# Mutating a minibinder against a DUF4352 domain-containing protein

The target was a DUF4352 domain-containing protein from Bryobacterales.

Target sequence: MVFAALLAAASCKRRDRVVVEATQEEGTVLASVVHVADPRTATQLARGFYDVEGNAWRWTAGKFAVTLRPPAGAAQKGATLVFKFAFPEAVFTKTGPVTLAANVGGTALAPETFAKPGEQNYTRDVPATVLGKDAVVLEFSLDKALPPSAADQRELGVIATSIGFEAK

Starting binder sequence: NEQDFLYSVPNLKRRLKIWKKLADKYKNKKDKKEFLRMLKETEKALKKLEKDLDSPKLRKELIEKYKALRSMMTMAYYANQ

This is the structural model for those sequences.
């Protein structure tokens, strides 16, 4: 399976000295973008994320949540949510298309149905009205997930790589 | 806690036996051969840990091999039924 090779390219950079702006090194300061394999932001993965695999990704359960810091100016301009994940062919073969629903601080975003395997982006505008605090909880749900089985004891949703805000 | 149970030696032994039986039934011979090769490597790592249960290095190595094997099983299982 070459799925891991496609995801590993995003994590192969050793440039932690130059792009640390996406991850905060100052202790408890939350990042506006969480890369799921980065241990510095792992505590922001609040629920529904399994262990790091391939040094690059984490499976999710059917429901999962992350805490993010809104980027500067988001309380006035809003932000763009970007969730990068993969929908492996093995999962798609069993579930068919899967619908992802999200809310940010309790405000529902438009759901999206993903009908193809492979790398996916869920991208949504997030209104400024829910981005006024230093932290906001994003909650995600999938309408279908693989149940626990003899092959894998976990309930499996999608393969996540990053969840974050882009500033406007 | 749940992580201690999930990666405990008894649980890992149980999972490896189950996976061997599943892989023995794989329709794709290339998938079967590769999975069983990695299973054998994981069993070797488990035997090493059993001889030195207090080694964090051996435990980490076993868990890394186990996670890789689990990923291969998850990706290949449904395609090989």

All structures and effects on binding described here were predicted by computer rather than measured.

## Round 1: L22F + M75D

With L22F + M75D applied, predicted binding was greatly reduced, and the starting design remained the incumbent. Binder L22, in helix 2, had rested against target A150 and A151, and M75, in helix 4, against target P88. The variant could not be placed reliably on the target. Phenylalanine may have crowded the alanines, or aspartate may have brought charge to a nonpolar contact; the effects could not be separated.

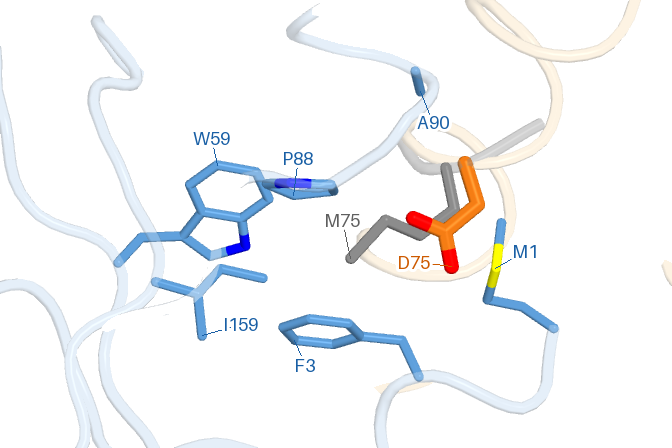
M75D near target W59, P88 and A90, with the variant laid onto the earlier pose (old side chain gray, new orange, target residues blue). Only one of the repeated predictions is pictured each time, with dashes for its possible hydrogen bonds; the description keeps to bonds found in a majority of the models.

## Round 2: L6D + R70E

L6D + R70E badly hurt predicted binding, leaving no dependable model of the complex. Binder L6, in helix 1, had only grazed target Q153. R70, in helix 4, had formed a salt bridge with target E53 and lain against D152 and R154, despite sharing the latter's charge. Glutamate would probably repel E53 and D152, although L6D may also have contributed.

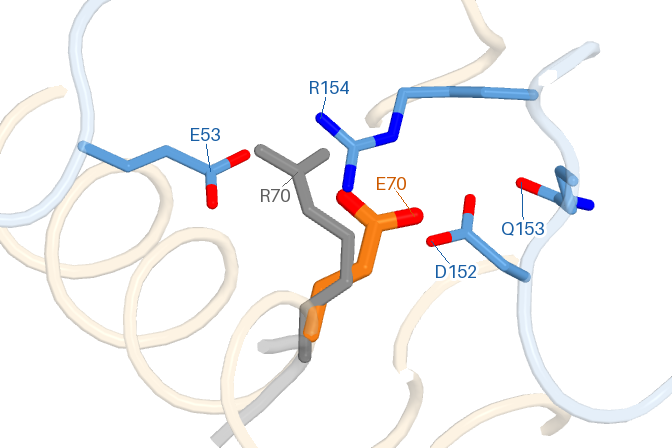
R70E beside target E53, D152, Q153 and R154.

## Round 3: R70V

Carrying R70V, the binder was predicted to be far weaker than the incumbent, and its placement became uncertain. Short, uncharged valine could not replace the salt bridge to target E53. Since no negative charge was added, losing arginine's reach and charge was probably damaging in itself.

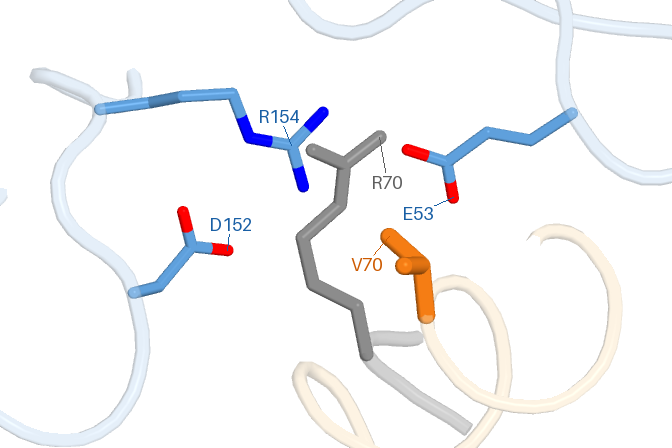
R70V beside target E53, D152 and R154.

## Round 4: Q81A

Q81A, at the binder's C-terminus, favored predicted binding and gave a new incumbent. Neither residue made lasting contact with the target. Elsewhere, binder T74 settled against target D152 and Y78 against A90, while Q3 and Y7 lost hydrogen bonds to target D51 and K67 lost its packing there. These mixed changes did not clearly explain the gain.

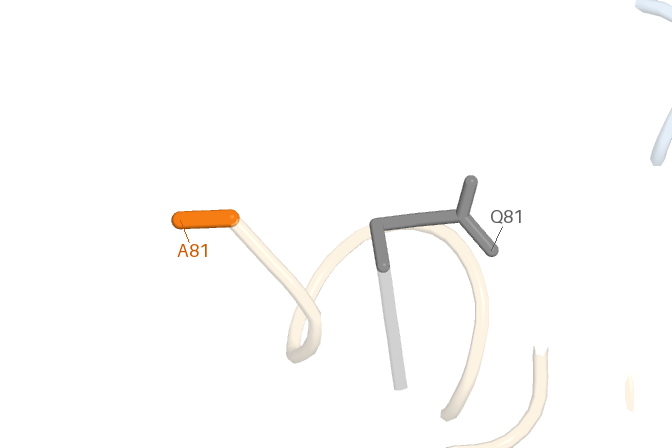
Q81A, with the old binder laid onto the new pose and no target residue close enough to draw.

## Round 5: N11Q + R15L

With N11Q + R15L applied, predicted binding fell sharply, and no convincing bound arrangement emerged. Both positions lay in helix 2. Binder N11 had hydrogen-bonded to target Q153, while R15 had leaned on Q153 and bonded to the A150 backbone. Leucine's side chain cannot form hydrogen bonds, and the longer glutamine may have misplaced its amide, so either could have been responsible.

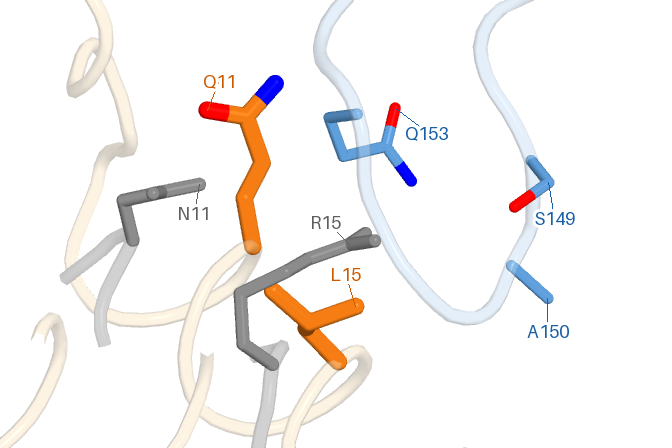
R15L and N11Q near target S149, A150 and Q153.

## Round 6: L22V

L22V hurt binding in the prediction. Binder L22 had covered target A150 and A151, whereas valine merely brushed A150. Binder W19 gained a hydrogen bond to the A150 backbone, but T74 lost its packing against target D152. Valine, though also nonpolar, was probably too short to reach both alanines.

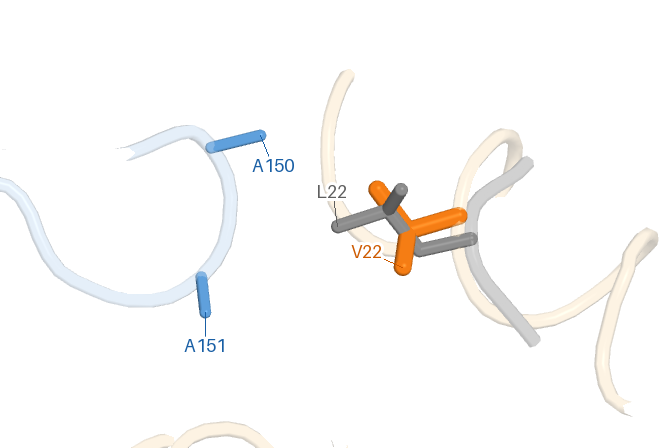
L22V beside target A150 and A151.

## Round 7: E2F

Carrying E2F, the binder was predicted to be stronger, and it became the incumbent, retaining Q81A. Binder E2, in helix 1, had lain against target Y50; phenylalanine reached both Y50 and R154. An aromatic ring can pack well with tyrosine and arginine alike, which may explain the gain. Binder Y7 also recovered its hydrogen bond to target D51 and W19 bonded to the A150 backbone, although Q3 lost its packing against D51.

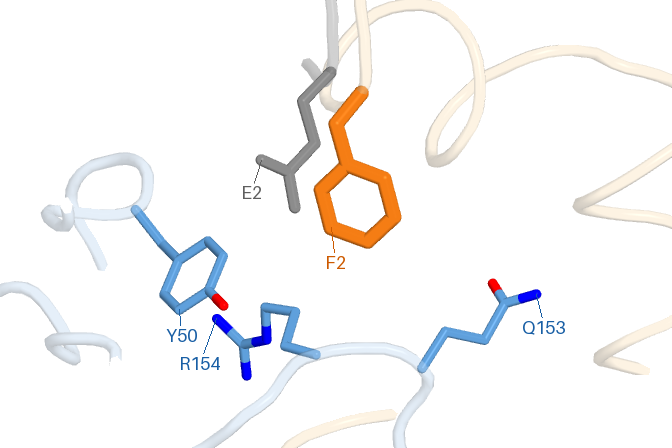
E2F near target Y50, Q153 and R154.

## Round 8: R14K

R14K, in helix 2, had an essentially neutral influence on predicted binding and was not kept. Binder R14 had only skimmed target Q153, and lysine made no persistent contact. Binder M75 regained contact with target P88. The position seemed peripheral enough for either basic residue to serve.

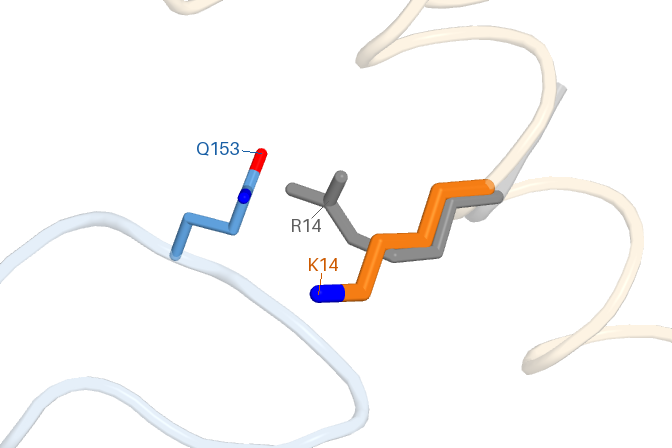
R14K near target Q153.

## Round 9: I18R

With I18R applied, binding was predicted to be much reduced, and the complex could no longer be modelled reliably. Binder I18, in helix 2, had sat against target A150. Alanine's methyl group suits a nonpolar partner and offers nothing to balance a charge, so long, charged arginine was probably a poor fit.

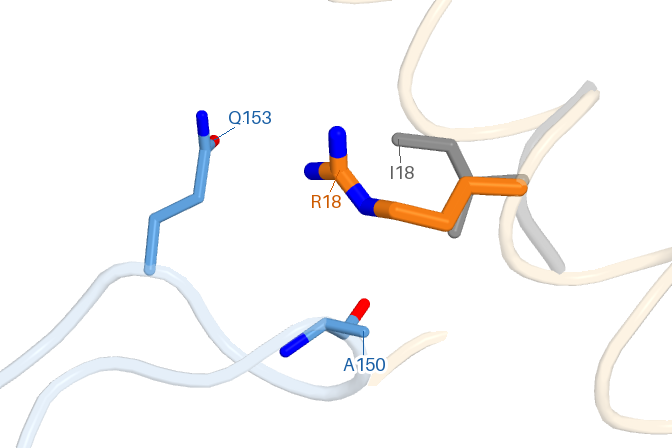
I18R near target A150 and Q153, with the variant laid onto the earlier pose.

## Round 10: K67R

K67R weakened predicted binding. Binder K67, in helix 4, had combined a salt bridge to target D51 with a hydrogen bond to the V52 backbone. Arginine kept the salt bridge and lay against D51, but lost the backbone bond. Lysine's compact amino group apparently served both partners better than a broad guanidinium group did.

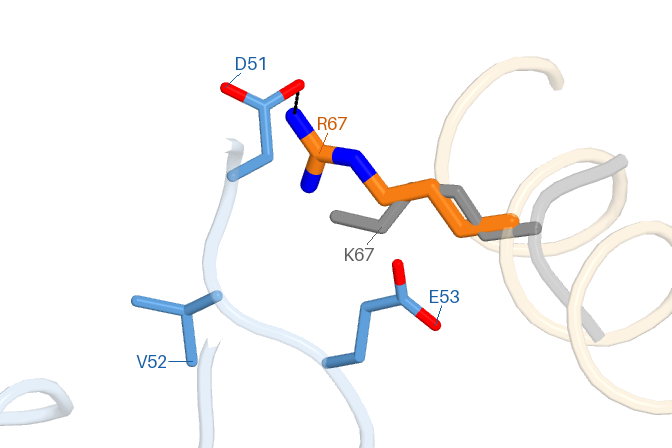
K67R beside target D51, V52 and E53.

## Round 11: N11Q + R70L

Carrying N11Q + R70L, the binder was expected to be far weaker than the incumbent and found no reliable position on the target. Binder N11 had bonded to target Q153, and R70 had by now bridged to both D51 and E53. Leucine could not form salt bridges, which, judging from R70V, may have sufficed to cause the drop. The effect of N11Q alone remained unknown.

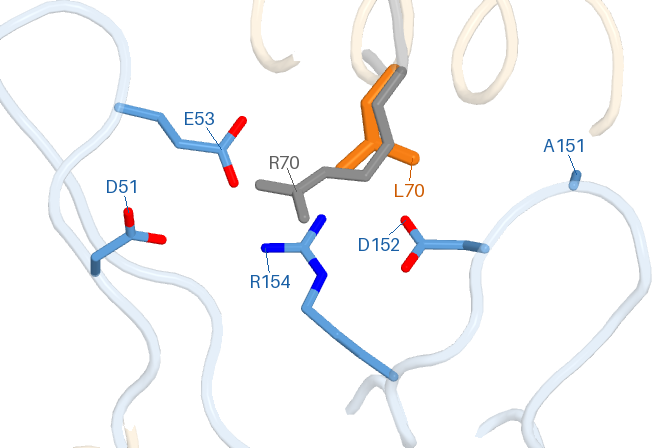
R70L near target D51, E53, D152 and R154, with the variant laid onto the earlier pose.

## Round 12: R70H

R70H strongly disfavored predicted binding, again leaving the bound arrangement unresolved. Histidine is polar, but shorter than arginine and mostly uncharged at neutral pH. It probably could not sustain the salt bridges to target D51 and E53, suggesting that polarity alone was insufficient.

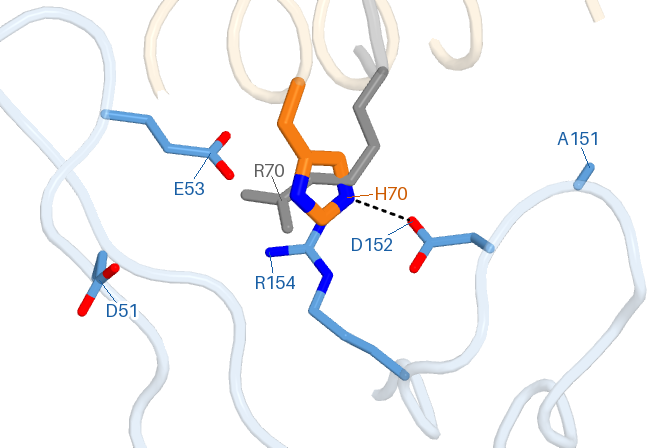
R70H near target D51, E53, D152 and R154.

## Round 13: F5Y + R15Q

With F5Y + R15Q applied, predicted binding was enhanced, and both mutations joined E2F and Q81A in the incumbent. Binder Y5, in helix 1, only grazed target Q153, as F5 had. Q15 preserved arginine's hydrogen bond to the target A150 backbone and its contact with Q153, but not its bond to the S149 backbone. Position 15 thus appeared to need hydrogen bonding more than charge.

Elsewhere, binder Q3, L22 and M75 gained packing against target D51, A151 and P88, respectively, while W19 lost its bond to A150. Neither mutation could be credited alone.

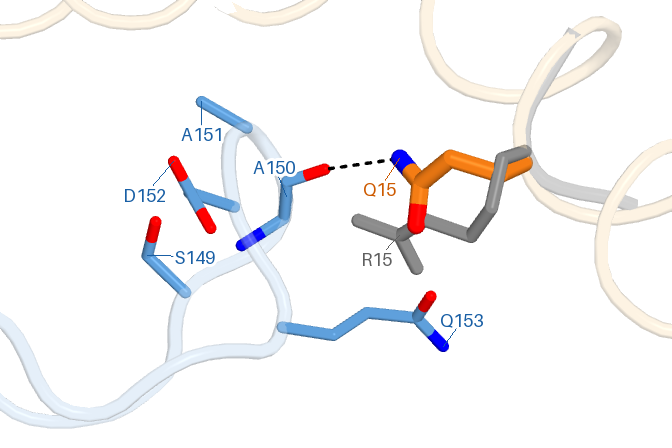
R15Q beside the target loop from S149 to Q153.

## Round 14: N11Y + Y78W

N11Y + Y78W hurt predicted binding. Binder Y11 rested against target Q153 without asparagine's hydrogen bond, and L6 and Q15 lost their packing there. In helix 4, W78 kept tyrosine's contacts with target K94 and L146 but exchanged A90 for P147. Binder Q3 gained contact with target Y50 and a bond to the D51 backbone. Disruption around Q153 was a plausible cause, though the larger ring at position 78 could also have mattered.

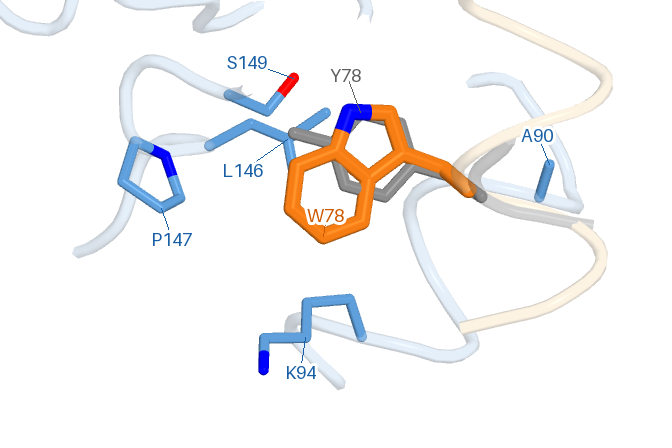
Y78W near target A90, K94, L146 and P147, with the old binder laid onto the new pose.

## Round 15: W19R

Carrying W19R, the binder was predicted to be weaker than the incumbent. Arginine, in helix 2, kept tryptophan's hydrogen bond to the target A151 backbone, and binder Y78 gained one to target S149. However, binder F2 lost contact with target R154, Q15 its bond to A150, and Y77 its contact with S149. The rigid indole ring may have helped hold the surrounding interface in place.

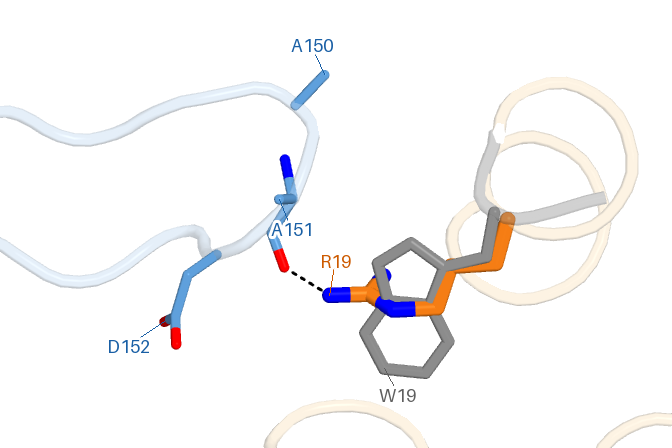
W19R beside target A150, A151 and D152.

## The final design

The best design came from round 13 and carried E2F + F5Y + R15Q + Q81A. It was predicted to bind far better than the starting design, with a confidently modelled interface.

Final binder sequence: NFQDYLYSVPNLKRQLKIWKKLADKYKNKKDKKEFLRMLKETEKALKKLEKDLDSPKLRKELIEKYKALRSMMTMAYYANA

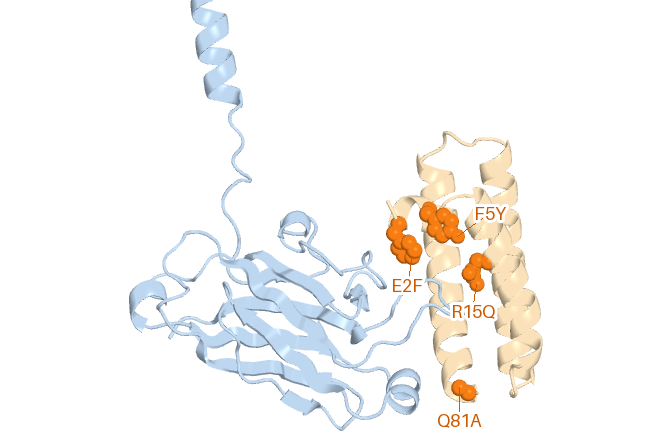
The final complex, with the target pale blue, the binder pale orange and side chains differing from the start as orange spheres.

## What the predictions favored

At the target's acidic D51–E53 loop, the predictions favored lysine at binder position 67 and arginine at 70, supported by Y7 bonding to D51. Every variant that replaced R70 fared far worse, and even exchanging K67 for arginine was unfavorable.

Along target A150–Q153, they favored nonpolar I18 and L22 against the alanines, with hydrogen bonds from binder N11 to Q153, Q15 to the A150 backbone and W19 to the A151 backbone. Charge at 18, a shorter side chain at 22 and arginine at 19 were best avoided.

Aromatic F2 suited target Y50 and R154. Binder M73, T74 and Y77 also met the target's S149–D152 stretch, though none was varied. Binder M75 covered target W59 and P88, and Y78 met A90, K94 and L146, but both were mutated only alongside other positions, so their requirements remained uncertain.